Interviewer: What surface does the binder cover?

Designer: A largely nonpolar helical patch and the neighboring strands, which carry several charged side chains. The target is a YchJ-like middle NTF2-like domain-containing protein from a Planctomycetota bacterium. All structures and outcomes here are computed, and none is confirmed by experiment.

Interviewer: The target sequence is: MEPPPAPASPCRSLVRAMKDPCPCGGGDYAACCGRFHSGAEPETAEQCMRARYSAYARKDAAFLVRTSHPLMRAKIDAKGLRASFNAGWQRLEVLAVELGQAGDQTGTVHFKAHAAAGVMEEISRFCRIGGAWVYRDGKRP

The starting minibinder, 83 residues long, is: QLKNIKIFVDEDFFEPDSEELKEQIRKLAKKFGEVDAEEVIEELEKLGFNAWEASMKGPDGKNEDYIVIENKKGNLLSFRKEV

Co-folded model of the target and the binder:
């Protein structure tokens, strides 16, 4: 008995795989960084870093301020945010994570963020403030 | 050492043999509780640092005021306002 023929026209959504992919590359946005943009707390430094990258790609300034170390927030300026929002981020590569797990108080994430104009490489430091992961600062390798 | 330093104490903030600079920063940290933060920040900027005022909640839930300083390499040091 032969299997039935495939449908004449597969659903285009099946061919596309995802409706709204997360900018960070972690799957569907709503199930990935969208959780954190909607109020869930990242459990790891890497989750926080990925959510911040996605916030840049989606121009979410409020998330970036909320997830910045309180003592570093005065350095955040509108011109710098606008430049970062307009960078045209295309792909994120996480190269290494040190500490930053659910049980840790600090961690680092080493990554490359790719835009048409070039690659931004950073080793970002994270820590907990009141139990929540926040971005402290970053250095170029 | 610098007893008023909290939170940010990057290992490489000071160059080797920088005791005079450490003492200058200690004196400025002490002034923070006595004068406006802007005056302390101006003095830090004269020494070649970037500096700004900030605050965050301490373990008891009360706001604590800080000055954060950044050297040219991007290393950070912060100190809390004496009350």
């Amino acid at each position: 008995m032969e299997p039935p023929p495939a449908p004449a026209s597969p659903c285009r959504s099946l061919v596309r795989a995802m409706k709204d992919p997360c900018p960070c590359g972690g799957g569907d946005y709503a199930a990935c960084c969208g959780r954190f943009h909607s109020g869930a707390e990242p459990e790891t430094a890497e989750q926080c870093m990925r959510a911040r990258y996605s916030a840049y790609a989606r121009k979410d300034a409020a998330f970036l301020v909320r997830t910045s170390h309180p003592l570093m927030r005065a350095k955040i300026d509108a011109k710098g945010l606008r430049a970062s929002f307009n960078a045209g981020w295309q792909r994120l590569e996480v190269l290494a994570v040190e500490l930053g797990q659910a049980g840790d108080q600090t961690g680092t994430v080493h990554f490359k963020a790719h835009a048409a104009a070039g690659v931004m490489e950073e080793i970002s430091r994270f820590c907990r403030i009141g139990g929540a992961w926040v971005y402290r600062d970053g250095k170029r390798p | 050492q610098l007893k008023n330093i909290k939170i940010f104490v990057d290992e490489d903030f000071f160059e080797p043999d920088s005791e005079e600079l450490k003492e200058q920063i200690r004196k400025l940290a002490k002034k923070f509780g006595e004068v406006d933060a802007e005056e302390v920040i101006e003095e830090l900027e004269k020494l070649g640092f970037n500096a700004w005022e900030a605050s965050m909640k301490g373990p008891d839930g009360k706001n604590e005021d800080y000055i954060v300083i950044e050297n040219k390499k991007g290393n950070l040091l912060s100190f809390r306002k004496e009350v």

How do they meet?

Designer: Binder I7, F8, A54, M56, Y66 and V68 surround target L71, and binder W52 hydrogen-bonds to its backbone. On the target's strands, R125 and R136 form salt bridges with binder D10. This design is the first reference, the best so far, against which a trial is compared.

Interviewer: What does the binder edit F8E do?

Designer: It is predicted to be deleterious. From a binder loop, F8 rests against target H69, L71, M72 and R136, whereas glutamate keeps no stable contact. A charge probably cannot replace the ring's broad nonpolar surface, even with an arginine nearby. F8 stays.

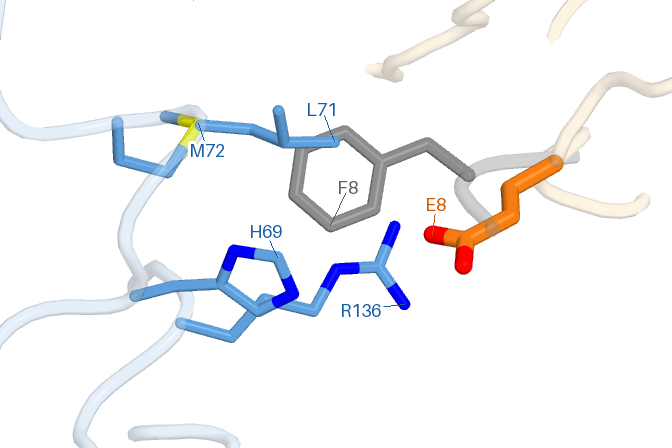
F8E is shown with target H69, L71, M72 and R136, with the old side chain gray, the new one orange and target residues blue. Dashes in these pictures mark polar contacts in a single prediction; a bond that most other predictions lack is treated as absent in the text.

Interviewer: And I7T+E53N+E70K?

Designer: Predicted binding is improved, and this becomes the reference. Binder loop position 7 gives up target L71, strand position 70 loses its salt bridge to target K75, and strand position 53 still only grazes target A74. Binder W52 and M56 also lose target A74 and I129, respectively. These losses don't explain the gain, and no single edit can be credited.

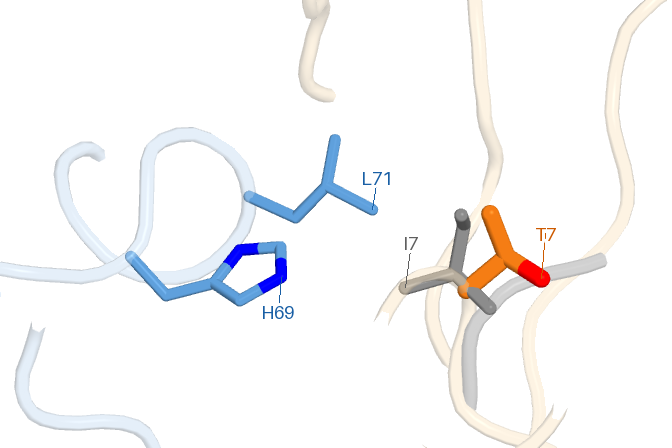
I7T is shown with target H69 and L71.

Interviewer: What about K6Y+A54M+L76F?

Designer: It comes out far behind in the prediction. In the reference, binder K6 meets target H69 and I129, A54 meets target L71, and L76 meets target M72. The variant has no reliable placement. Bulkier side chains may crowd the interface, but their effects cannot be separated.

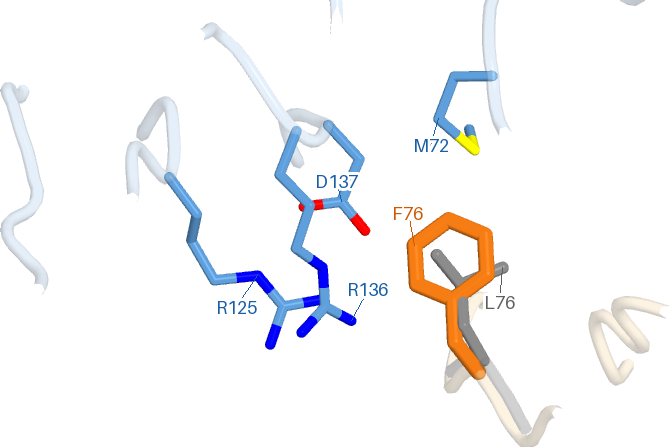
L76F is overlaid on the earlier pose, with target M72, R125, R136 and D137.

Interviewer: How does I5V+N50P+K73R fare?

Designer: It is expected to be a much weaker binder. Binder I5 lies against target T106, while N50 and K73 just brush target K75 and K139. Afterwards the docking is uncertain. Proline could distort the strand at position 50, though either loop edit might contribute.

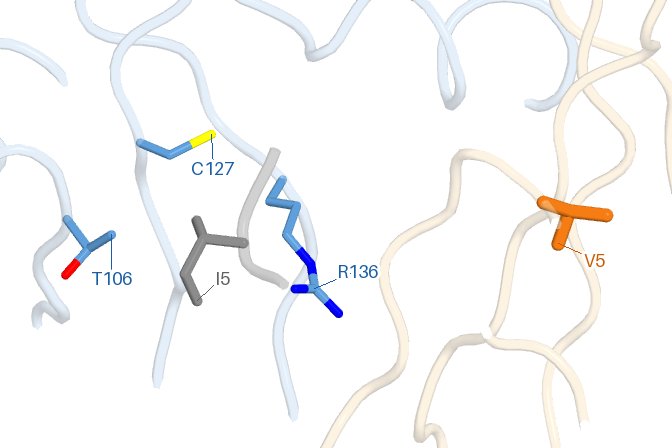
I5V is overlaid on the earlier pose, with target T106, C127 and R136.

Interviewer: What happens with S78Y?

Designer: Predicted binding is sharply reduced. Binder S78 sits on the third strand, just within reach of target L71, and with tyrosine no convincing complex emerges. There may be no room for a ring there.

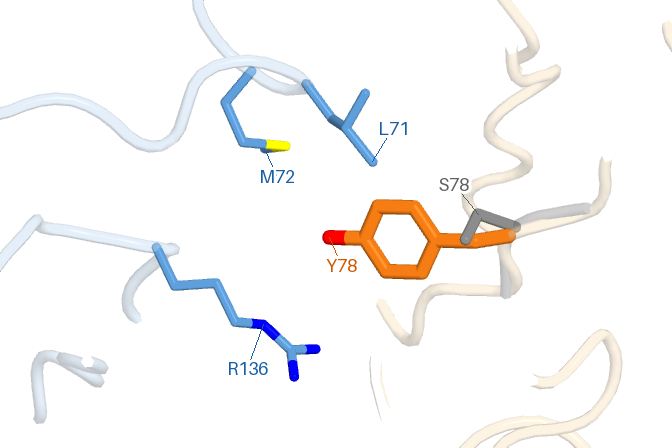
S78Y is overlaid on the earlier pose, with target L71, M72 and R136.

Interviewer: And G74P on that strand?

Designer: It is expected to hurt badly. Binder G74 skims target D137 and K139, and the proline variant cannot be placed with confidence. Proline restricts the backbone and removes its amide hydrogen, which may disrupt a shape that glycine allows.

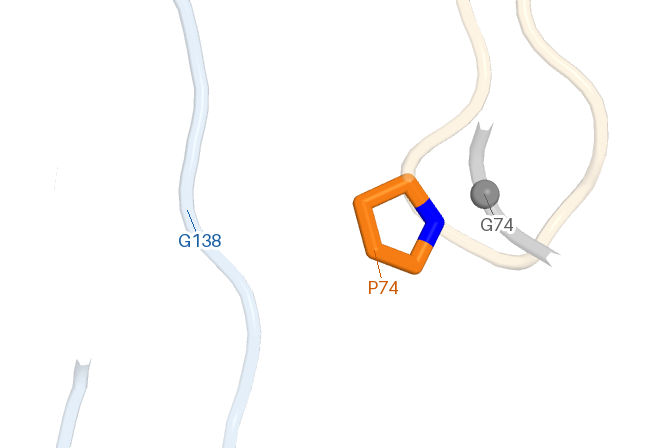
G74P is shown with target G138.

Interviewer: What does A54L do?

Designer: It is predicted to be strongly deleterious. Binder A54, on the first strand, presses its methyl group against target L71. Leucine leaves no dependable pose, suggesting that the space is too tight for it.

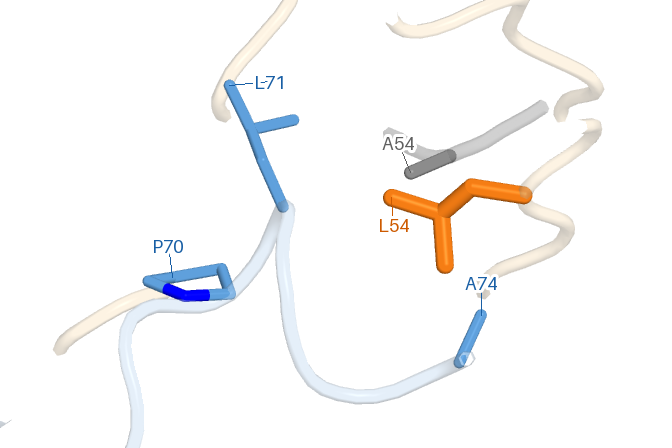
A54L is shown with target P70, L71 and A74.

Interviewer: How about N75L?

Designer: It is predicted to be neutral, so the reference stays. On the third strand, binder N75 hydrogen-bonds to target K139, whereas leucine leans against that lysine. The pose shifts: binder D12 gains a salt bridge to K139 and binder L76 a backbone hydrogen bond to target D137, while binder F8 leaves target L71 and M72. Gains and losses may cancel.

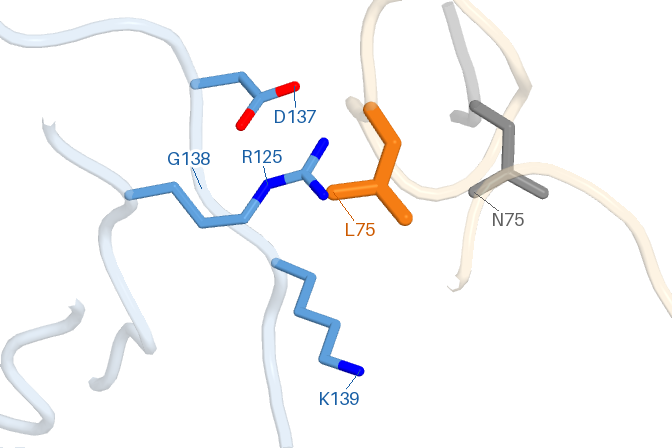
N75L is shown with target R125, D137, G138 and K139.

Interviewer: What about A54S?

Designer: Predicted binding is greatly reduced. Alanine's contact with target L71 gives way to an unresolved docking. Serine adds little bulk, so polarity may matter too, since a hydroxyl buried against leucine would lack a hydrogen-bond partner.

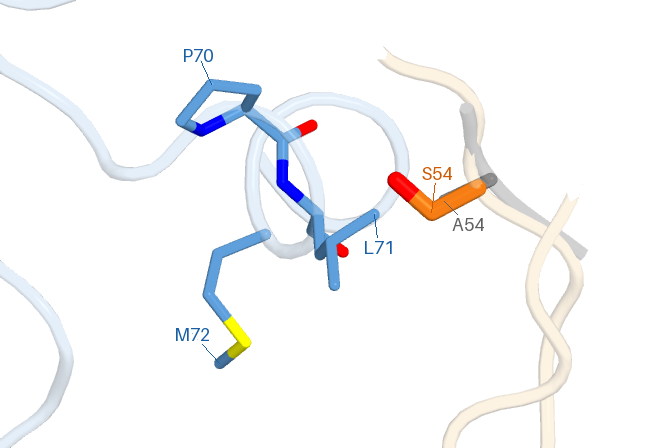
A54S is overlaid on the earlier pose, with target P70, L71 and M72.

Interviewer: And K6R?

Designer: It is expected to help, and the reference now includes it. Like lysine, arginine in this binder loop makes a backbone hydrogen bond to target H69 and lies against target I129. Its broader tip may fit better, but the unchanged contacts don't establish why.

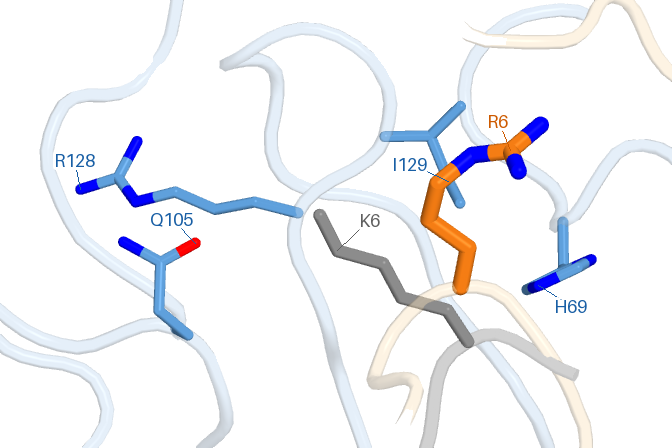
K6R is shown with target H69, Q105, R128 and I129.

Interviewer: What comes of I5K+W52Q+V68F?

Designer: It falls far behind in the prediction. The binder adopts a different pose, with position 5 leaving target Q105 and T106 to graze G130 and G131. Binder Q52 touches target L71 but lacks tryptophan's hydrogen bond and its contacts with target M72 and K75. Binder F68 reaches beyond L71 to target H69, P70 and I129, so wider contact at one position need not mean a better interface. No edit can be singled out.

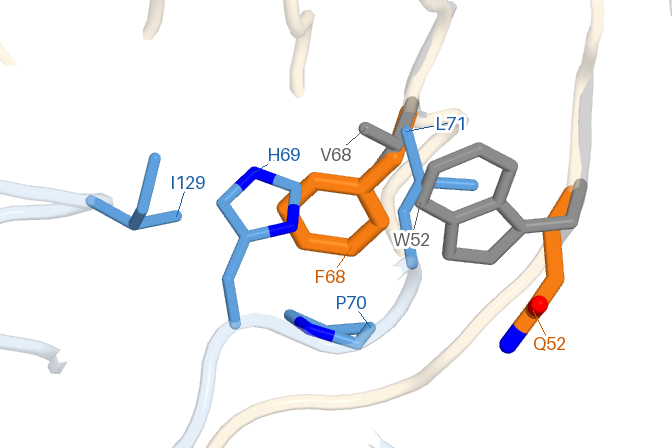
V68F and W52Q are shown with target H69, P70, L71 and I129, with the old binder overlaid on the new pose.

Interviewer: And I5E+R6V+N53L?

Designer: It is expected to be a far weaker binder. In the reference, binder I5 covers target Q105 and T106, R6 engages target H69 and I129, and N53 has no lasting contact. The variant has no trustworthy pose. Disturbing the loop is a plausible cause, though N53L cannot be excluded.

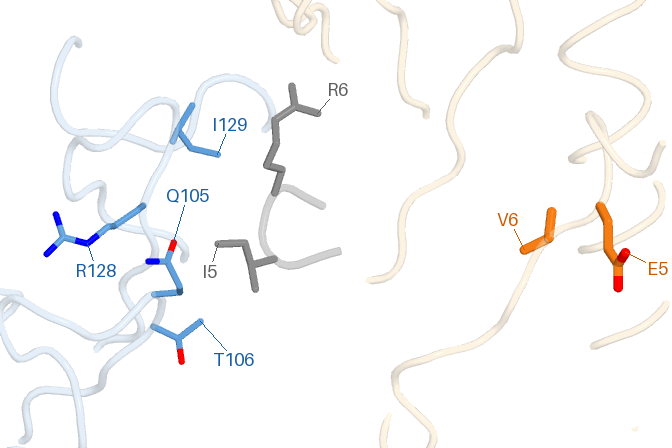
I5E and R6V are overlaid on the earlier pose, with target Q105, T106, R128 and I129.

Interviewer: What does A54V do?

Designer: It is expected to hurt considerably. Valine still touches target L71, but binder I5 loses target Q105 and T106, and binder R6 loses its hydrogen bond to target H69. The branched side chain may prop the binder away. Together with leucine and serine, this suggests that position 54 must be both small and nonpolar.

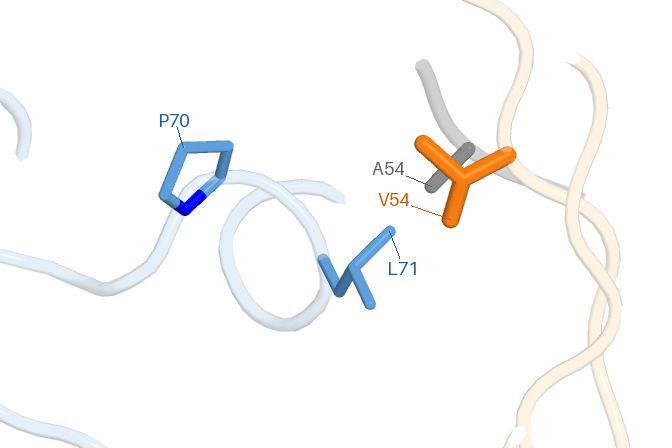
A54V is shown with target P70 and L71.

Interviewer: How does V68N fare?

Designer: Predicted binding is heavily reduced. Binder V68, on the second strand, nestles against target L71, and asparagine yields no credible arrangement. Its polar amide probably suits that nonpolar neighbor poorly.

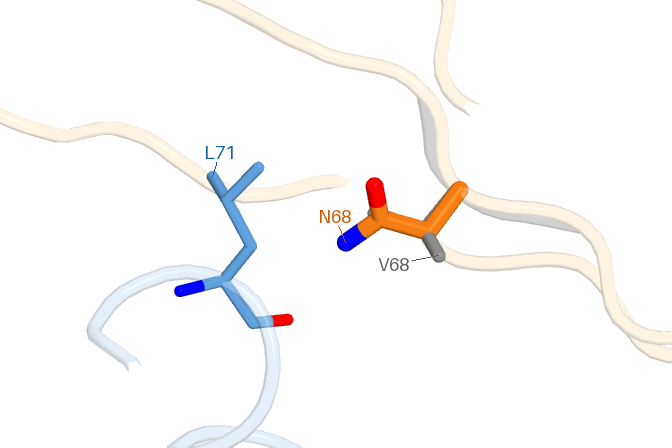
V68N is overlaid on the earlier pose, with target L71.

Interviewer: What about F8Y?

Designer: It is predicted to be highly deleterious. Tyrosine touches and hydrogen-bonds to target R136 but gives up H69, L71 and M72. Binder I5 also loses target T106, and binder R6 its bond to target H69. As with glutamate, a polar group seems to unseat this position from the nonpolar patch.

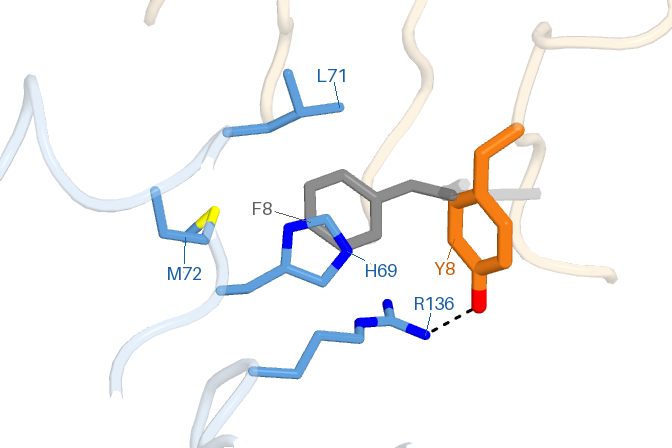
F8Y is shown with target H69, L71, M72 and R136.

Interviewer: And R6M?

Designer: It comes out behind in the prediction. Methionine retains neither the backbone bond to target H69 nor the contact with I129, and binder I5 slips off target Q105 and T106. Lysine and arginine both keep the H69 and I129 contacts, so a long, positive side chain may help position the loop.

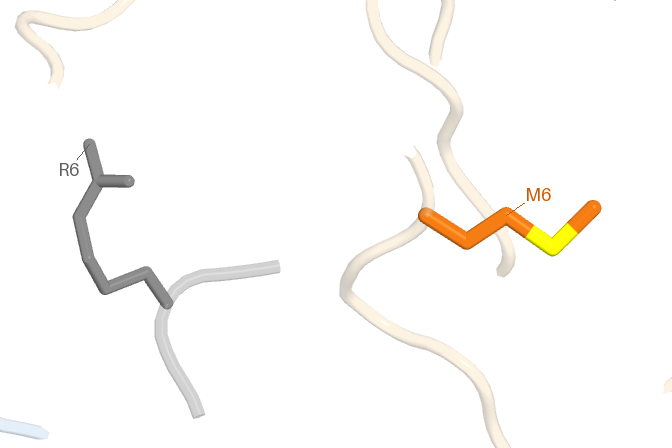
R6M is shown with the old binder overlaid on the new pose, with no target residue near enough to draw.

Interviewer: What happens with V68R?

Designer: It is expected to be a much weaker binder. Valine fits against target L71, while the arginine variant finds no secure placement. Like asparagine, arginine probably brings unwelcome polarity, with bulk added.

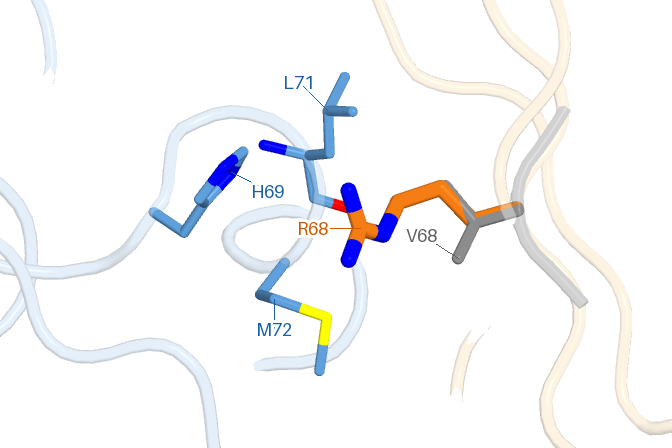
V68R is overlaid on the earlier pose, with target H69, L71 and M72.

Interviewer: Which design is best overall?

Designer: The one carrying K6R+I7T+E53N+E70K. Its predicted binding is greatly improved over the start, and its interface is modelled with confidence.

Its sequence is: QLKNIRTFVDEDFFEPDSEELKEQIRKLAKKFGEVDAEEVIEELEKLGFNAWNASMKGPDGKNEDYIVIKNKKGNLLSFRKEV

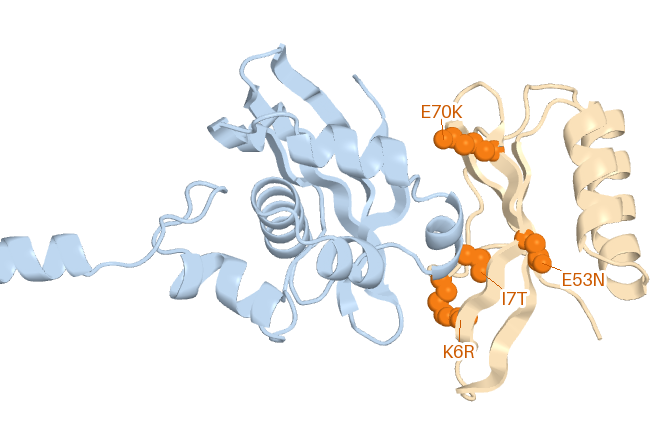
The final complex is shown with the target pale blue, the binder pale orange and side chains that differ from the start as orange spheres.

Interviewer: What does this target want from a binder?

Designer: The predictions favor a close, nonpolar fit around target L71 and M72, with phenylalanine at binder position 8, alanine at 54 and valine at 68. Binder W52, M56, Y66 and L76 complete that surface, though none is tested alone. In the loop, they favor arginine at 6, beside target H69 and I129. The best design also keeps binder I5 against target Q105 and T106, and D10 paired with target R125 and R136. Binder position 75 accepts asparagine or leucine. The predictions argue against polar groups at 8, 54 or 68, extra bulk at 54, tyrosine at 78, methionine at 6 and proline at 74.